The target, a STAS/SEC14 domain-containing protein from Pseudoalteromonas (possibly one domain of it): MCIQSQFLPHGKYSLQIQNGIILIKARGAWNLEGKMSLMDELFSSIKLTNQKYFSMLVDVSEFELGTPDFQALGVIEKTKLIELGLRKTAYVNSVKRNSHIQQIASMQPHSSKYQWRIFNSYYAAQRWLADESLNNLFKLS

The starting binder, a nanobody: QVQLVESGGGLVQAGGSLRLSCAASGSDLSGKHVGWYRQAPGKQRELVAAISKKNYTLYADSVKGRFTLSRDNAKNTVYLQMNSLKPEDTAVYYCNVFSPLNYWGQGTQVTVSS

Here is the predicted structure of the unmutated complex.
């Protein structure tokens, strides 16, 4: 267990909301405490905007994996987000490393209301989020 | 140092209810994320429910709709209300804060008979 002094590692992130799309960039190694903290900001932002439906774009290019507890919470958190109106998540991985992609996939619940995909660029991800004709739902299950 | 003490377990018939308590001393729970876990014999400990610093709650699919987390800051306590209990809910239940510096307590046994 790595313990940093008064500021324990939670994973680093940025969060922006634009036109019903929540843009997150996740960096570094993550623990459950970090995931709960991101959840607080995410849920507060959704609640404040009173959005009925929304999509997420999550850049995982610098994400270095989470702990097993982080992974277990991931499915639970995503199910709650779908209840709150999440319909699509686009993950951006702009690097050749793919070791973290299996963990990301393991955190996705199966739901007819929800689609997710992995992209190599922000441009491709944004196009998919904006264009239902490019929706390839059958690749997500 | 945070000392967490679980209580409220017991033997109950299927369909019954129990309320578990997670009482803290030495630190204020109001600023912390708190999770409830359970471990059945021969199984790995699993996260059942979590309450964030801002009181957002999450539940595992197996307990959603039946379990409710709440926080009473005045009593420095987090509660897990368990309704419609099933035999598969039988386990030792633990609470913990999501920090690498905290300890697991002894837990509280919940046994649900059919």
């Amino acid at each position: 267990m790595c313990i940093q002094s008064q500021f324990l590692p939670h994973g680093k992130y940025s969060l922006q909301i634009q036109n019903g799309i929540i843009l997150i960039k996740a960096r570094g190694a993550w623990n459950l405490e970090g995931k709960m903290s991101l959840m607080d900001e995410l849920f507060s932002s959704i609640k404040l905007t009173n959005q009925k439906y929304f999509s997420m774009l999550v850049d995982v290019s610098e994400f270095e994996l989470g702990t097993p507890d982080f992974q277990a919470l991931g499915v639970i958190e995503k199910t709650k987000l779908i209840e709150l109106g999440l319909r699509k998540t686009a993950y951006v991985n702009s690097v050749k490393r793919n070791s973290h992609i299996q963990q990301i996939a393991s955190m996705q619940p199966h739901s007819s209301k929800y689609q997710w995909r992995i992209f190599n660029s922000y441009y491709a991800a944004q196009r998919w989020l904006a264009d239902e004709s490019l929706n390839n739902l059958f690749k997500l299950s | 140092q945070v000392q967490l003490v679980e209580s409220g377990g017991g033997l109950v018939q299927a369909g019954g209810s129990l309320r578990l308590s997670c009482a803290a001393s030495g630190s204020d729970l109001s600023g912390k994320h708190v999770g409830w876990y359970r471990q059945a014999p021969g199984k790995q400990r699993e996260l059942v429910a979590a309450i964030s610093k801002k009181n957002y709650t999450l539940y595992a699919d197996s307990v959603k709709g039946r379990f409710t987390l709440s926080r009473d800051n005045a009593k420095n306590t987090v509660y897990l209300q368990m309704n419609s209990l099933k035999p598969e809910d039988t386990a030792v239940y633990y609470c913990n804060v999501f920090s690498p510096l905290n300890y697991w307590g002894q837990g509280t046994q919940v046994t649900v008979s059919s």

The site is mostly helical. Its hydrophobic residues include Leu32, Met36, Met39, Phe43, Leu73 and Ile76, and its polar ones include Glu33, Ser37, Asp40, Ser44 and Glu83. The nanobody, numbered sequentially rather than by an antibody scheme, meets it with all three CDRs and a little framework. Every structure and outcome here is computed, and no binding has been measured.

The first mutant changes the binder's histidine 33 to asparagine, threonine 57 to phenylalanine and tyrosine 59 to asparagine. His33, in CDR1, lies against the target's Met36 and hydrogen bonds to Ser37, while the two CDR2 residues only graze Lys80 and Ile76. With these mutations, the predicted hold on the target loosens sharply. No reliable pose emerges. Losing the histidine ring is a plausible cause, though the three changes cannot be separated.

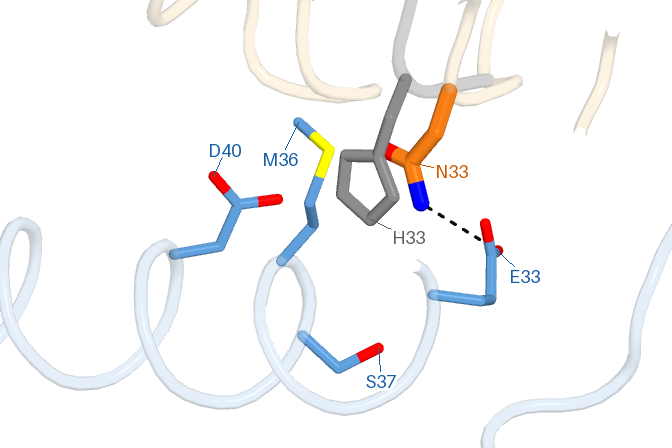
Histidine 33 to asparagine, with the old side chain in gray, the new one in orange and the target's Glu33, Met36, Ser37 and Asp40 in blue. Each close-up shows one of several predicted models, with close polar atoms joined by dashes; the text counts only contacts that most of the models share.

Again from the starting design, isoleucine 51 goes to proline, tyrosine 59 to arginine and phenylalanine 98 to isoleucine. The first two brush the target's Met36 and Ile76, and Phe98, in CDR3, rests on Leu32, Glu33 and Met36. Basically, the trio pushes predicted binding far downward. The complex cannot be placed with confidence. Proline removes a backbone hydrogen bond donor and could distort the strand entering CDR2, but no single mutation can be blamed.

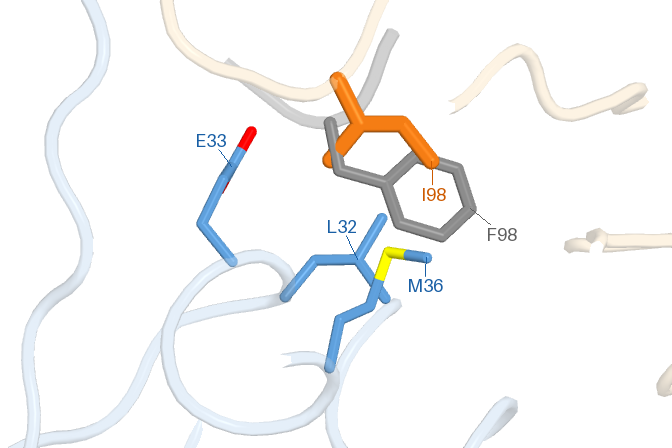
Phenylalanine 98 to isoleucine, beside the target's Leu32, Glu33 and Met36.

The next mutant changes lysine 53, a CDR2 residue just within reach of the target's Asp40, to tyrosine, and phenylalanine 98 to asparagine. Modelled engagement of the target wanes steeply. There is no dependable pose to inspect, but a polar amide probably covers the target's Leu32 and Met36 poorly, and removing a positive charge near Asp40 may add to the cost.

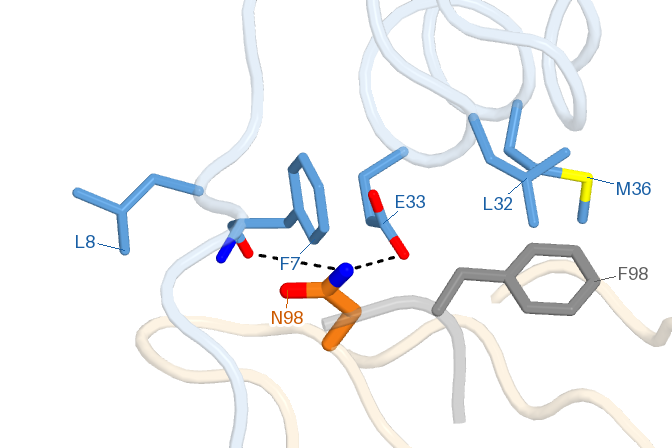
Phenylalanine 98 to asparagine, with the target's Leu32, Glu33 and Met36 among its surroundings.

In CDR2, leucine 58 goes to arginine and tyrosine 59 to methionine. Tyr59 is peripheral, whereas Leu58 nestles among the target's Met39, Phe43, Leu73, Ile76, Glu77 and Lys80. With this pair, the computed hold becomes far looser. The binding position is left uncertain. A long, charged arginine would likely struggle in that largely hydrophobic pocket.

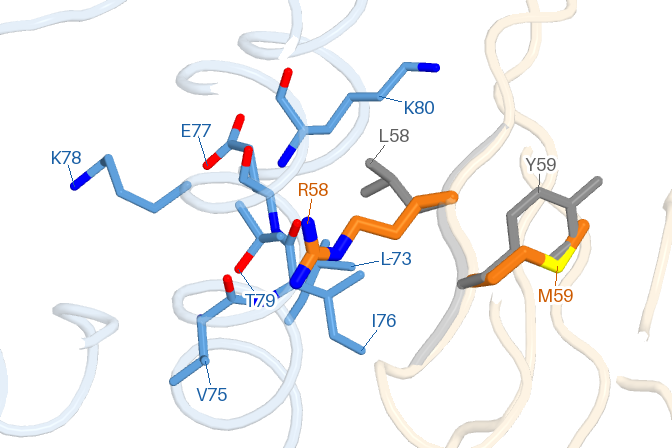
Leucine 58 to arginine and tyrosine 59 to methionine, laid onto the earlier pose near the target's Leu73, Ile76, Glu77 and Lys80.

Another CDR2 mutant takes tyrosine 56 to glycine and tyrosine 59 to arginine. Tyr56 lays its ring against the target's Asp40 and Phe43 and hydrogen bonds to Ser44. The two mutations push predicted binding a long way down. No trustworthy complex results. Glycine offers neither ring nor hydroxyl, a likely explanation, although every mutant that replaces Tyr59 has also fared badly.

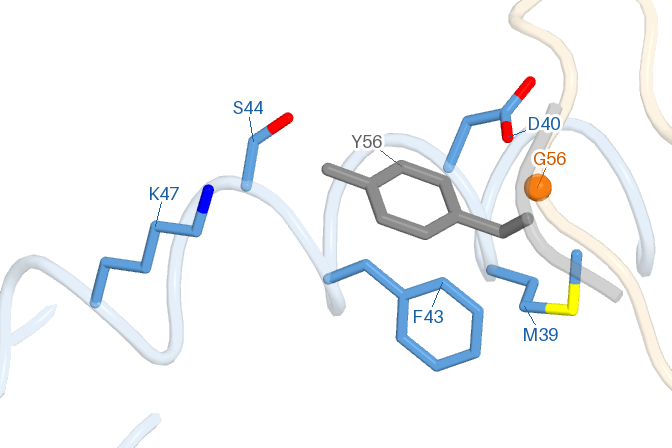
Tyrosine 56 to glycine, facing the target's Asp40, Phe43 and Ser44.

Next, lysine 54 goes to asparagine and leucine 58 to glycine. Lys54 contacts the target's Asp40, including a backbone hydrogen bond, and also bonds to Ser44, while Leu58 fills the pocket around Leu73 and Ile76. Engagement by this variant is predicted to fall greatly. It settles into no clear pose. Glycine would leave the pocket empty, and the shorter asparagine may miss Ser44.

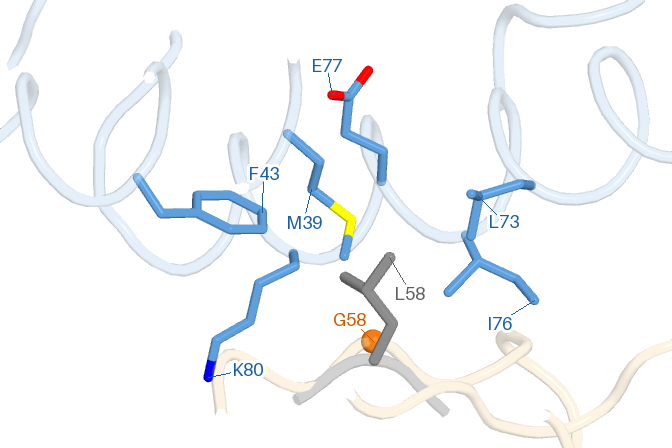
Leucine 58 to glycine, amid the target's Met39, Phe43, Leu73 and Ile76.

Still on the starting design, threonine 57, at the fringe of the target's Lys80, goes to aspartate, and phenylalanine 98, over Leu32 and Met36, goes to glycine. The modelled hold loosens. Asp57 finds no lasting partner, Gly98 only skims the target's Glu33, and the binder's Lys54 loses its bond to Ser44. Uncovering the hydrophobic patch probably accounts for much of the decline.

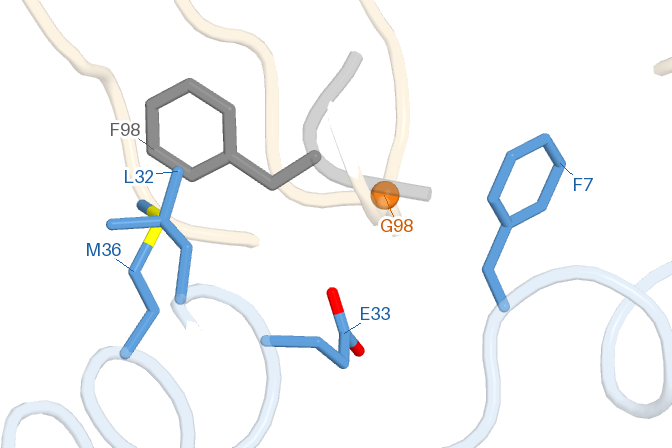
Phenylalanine 98 to glycine, next to the target's Leu32, Glu33 and Met36.

A single mutation follows, proline 100 to arginine, at a CDR3 position that leans on the target's Leu8. Basically, it pushes predicted binding upward, and this becomes the best design so far. Arg100 makes only glancing contact with the target's Gln6, while the binder's Ala50 eases off Met36 and Phe98 off Glu33. These contacts do not explain the gain; perhaps the loop sits better without proline's constraint.

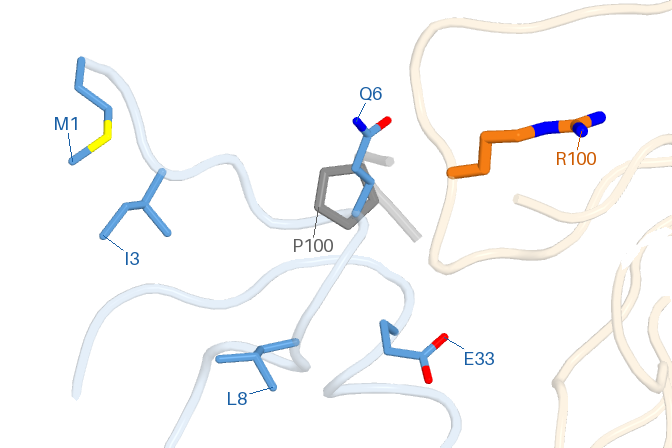
Proline 100 to arginine, near the target's Gln6, Leu8 and Glu33.

With Arg100 retained, alanine 50 goes to valine and phenylalanine 98 to isoleucine. Ala50, in CDR2, now scarcely reaches the target's Met36, and Phe98 covers Leu32 and Met36. Computed engagement intensifies, and both mutations are carried forward. Val50 spans the target's Met36 and Leu73, Ile98 meets Leu32, Glu33 and Met36, and the framework's Leu47 gains contact with Leu73. Branched hydrophobic side chains appear to fit snugly around Met36, though the credit is shared. Ile98 also featured in the second mutant, so that loss likely came from the accompanying mutations or the different background.

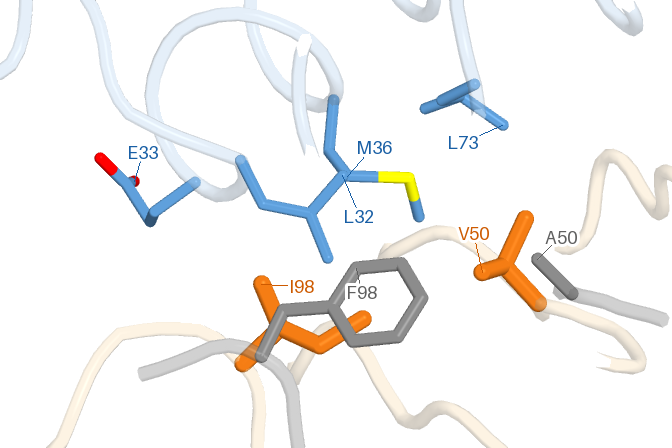
Phenylalanine 98 to isoleucine and alanine 50 to valine, around the target's Leu32, Glu33, Met36 and Leu73.

On this design, isoleucine 98 goes to leucine and serine 99 to aspartate. Ile98 has the contacts just described, and Ser99 lightly touches the target's Glu33. With these CDR3 mutations, the predicted hold slackens. Leu98 keeps Leu32 and Met36 but not Glu33, which Asp99 now presses against, and the binder's Lys54 loses its bond to Ser44. Repulsion between the two carboxylates is a likely contributor.

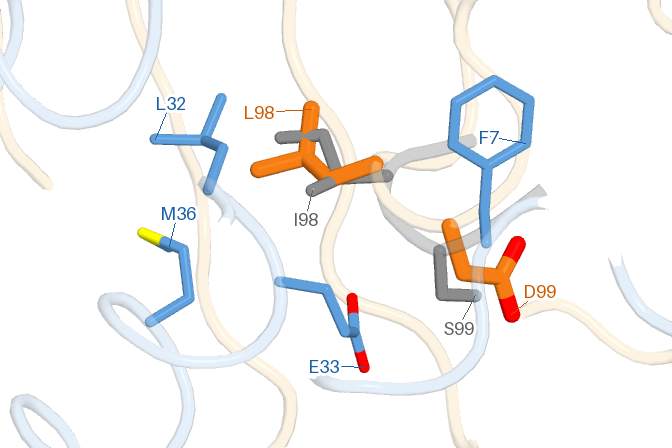
Isoleucine 98 to leucine and serine 99 to aspartate, by the target's Leu32, Glu33 and Met36.

The next mutant changes only serine 99, at the edge of the target's Glu33, to glycine. This pushes modelled binding downward. Gly99 still grazes Glu33, but the neighboring Ile98 comes away from the target's Met36. Glycine may make CDR3 too flexible to keep the isoleucine seated.

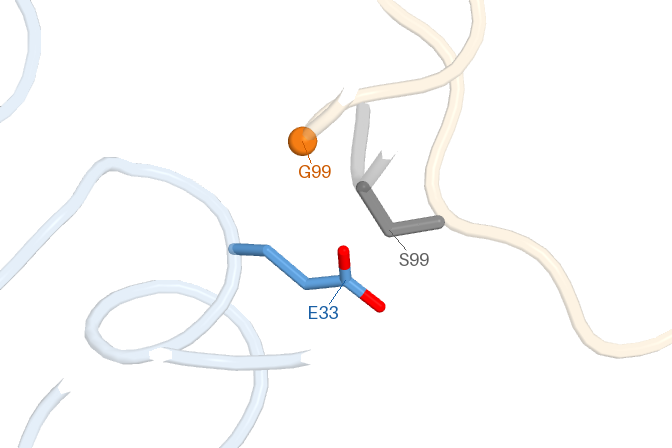
Serine 99 to glycine, opposite the target's Glu33.

With Ser99 back in place, aspartate 28 goes to isoleucine and lysine 32 to phenylalanine in CDR1, and leucine 101 goes to glutamate in CDR3. None of the three has a consistent contact with the target. Predicted engagement strengthens, making this the best design so far. The new side chains also stay clear of the target. However, the binder's His33 now lies against Glu33 and Ser99 hydrogen bonds to that glutamate's backbone, while Leu47 leaves Leu73. The effect seems indirect, perhaps through loop shape, and cannot be assigned to one mutation.

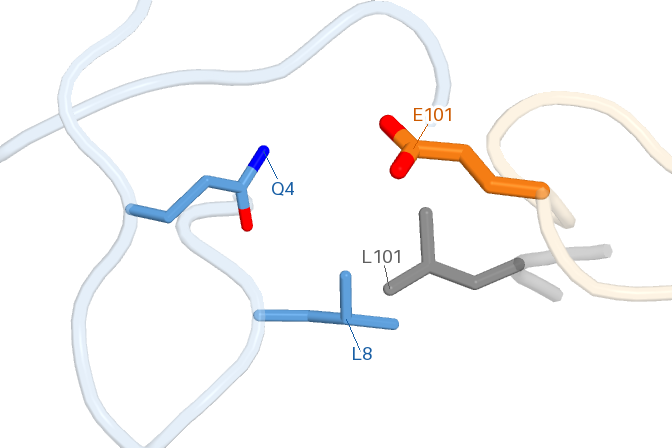
Leucine 101 to glutamate, shown with the target's Gln4 and Leu8.

From there, histidine 33 goes to serine, tyrosine 56 to isoleucine and isoleucine 98 to lysine. His33 contacts the target's Glu33 and Met36 and bonds to both side chain and backbone of Ser37. Tyr56 lies along Asp40, Phe43 and Lys47 and bonds to Ser44, and Ile98 covers Leu32, Glu33 and Met36. With all three replaced, the computed hold loosens drastically. The pose shifts: Ser33 keeps only Met36, Ile56 touches Met39, Asp40 and Phe43 without bonding to Ser44, and Lys98 disengages. The binder's Ser99 loses its backbone partner, and its Tyr37 picks up a hydrogen bond to the target's Asp69. That new bond apparently cannot make up for the lost bonds and hydrophobic cover.

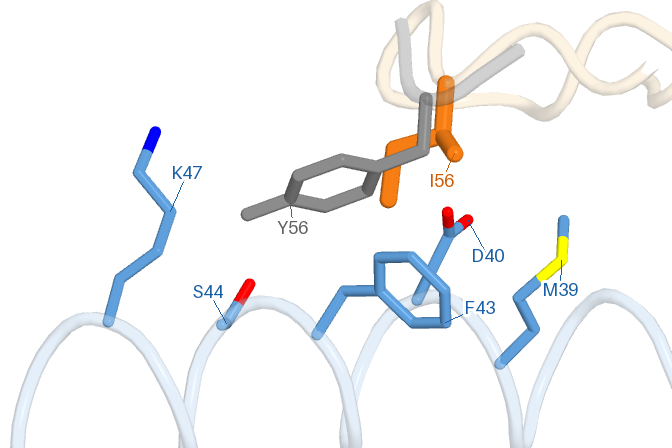
Tyrosine 56 to isoleucine, alongside the target's Met39, Asp40, Phe43, Ser44 and Lys47.

Returning to the best design so far, valine 50 and leucine 58 each go to tyrosine, and isoleucine 98 to threonine. Val50 bridges the target's Met36 and Leu73, Leu58 sits among Met39, Leu73, Ile76, Glu77 and Lys80, and Ile98 reaches Leu32 and Met36. Basically, the set drives predicted binding far downward. No credible pose is found. Two large rings probably crowd spaces that suit aliphatic side chains, while threonine offers less hydrophobic surface than isoleucine.

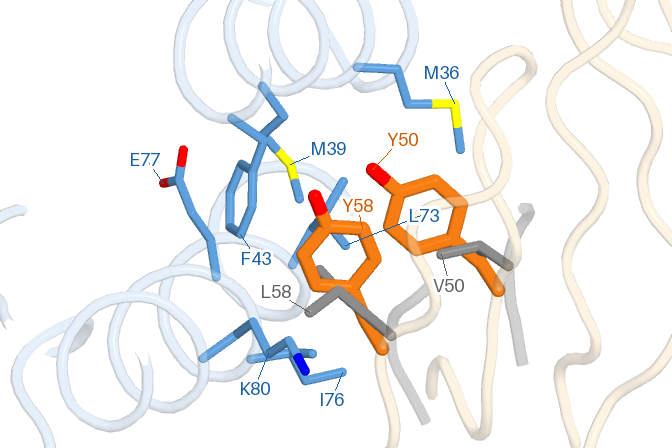
Leucine 58 to tyrosine and valine 50 to tyrosine, against the target's Met36, Met39, Leu73 and Ile76.

On the same design, leucine 58 alone goes to aspartate, within the pocket lined by the target's Met39, Leu73, Ile76, Glu77 and Lys80. Modelled engagement wanes severely. The binder has no well-defined position, and here one mutation is responsible. Burying a carboxylate among hydrophobic residues and beside Glu77 is probably costly, even with Lys80 close by.

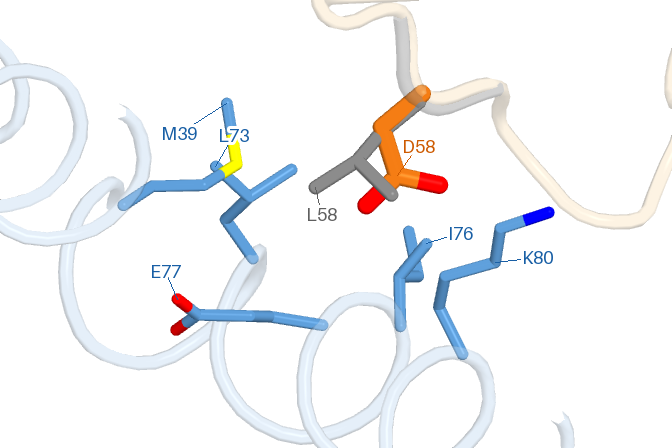
Leucine 58 to aspartate, laid onto the earlier pose among the target's Met39, Leu73, Ile76, Glu77 and Lys80.

The best design overall carries Ile28, Phe32, Val50, Ile98, Arg100 and Glu101. It is predicted to bind far better than the start, with a confidently modelled interface.

Its sequence: QVQLVESGGGLVQAGGSLRLSCAASGSILSGFHVGWYRQAPGKQRELVAVISKKNYTLYADSVKGRFTLSRDNAKNTVYLQMNSLKPEDTAVYYCNVISRENYWGQGTQVTVSS

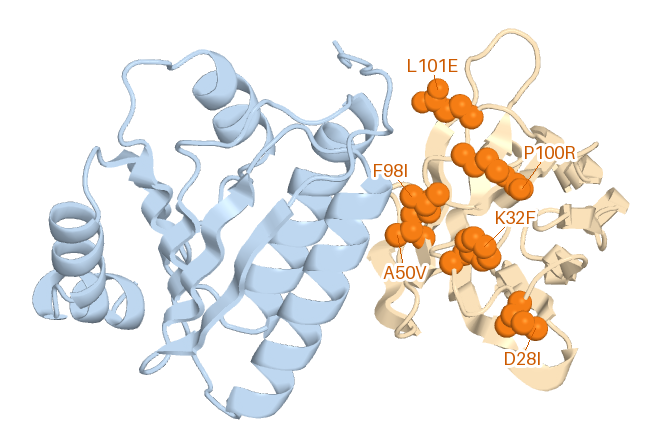
The whole final complex, with the target in pale blue, the binder in pale orange and the side chains that differ from the start as orange spheres.

The predictions favor a binder that covers this target's hydrophobic surface with medium-sized aliphatic side chains: leucine at 58 in the pocket of Met39, Leu73 and Ile76, valine at 50 across Met36 and Leu73, and isoleucine at 98 over Leu32 and Met36. Around these, they favor keeping the polar contacts of the binder's His33 with Ser37, Ser52 and Lys54 with Asp40, Tyr56 with Ser44, and Ser99 with the backbone of Glu33. The framework's Lys64 keeps a salt bridge to the target's Glu83, though neither it nor Ser52 is tested. Arginine is preferred to proline at 100, and positions 28, 32 and 101 may help without touching the target.

The predictions most clearly disfavor aspartate at 58 and glycine at 99. Evidence from combined mutations also argues against other charged residues, glycine or tyrosine at 58, polar residues or glycine at 98, a bulky ring at 50, an acid at 99 beside the target's Glu33, and giving up the rings of the binder's His33 and Tyr56.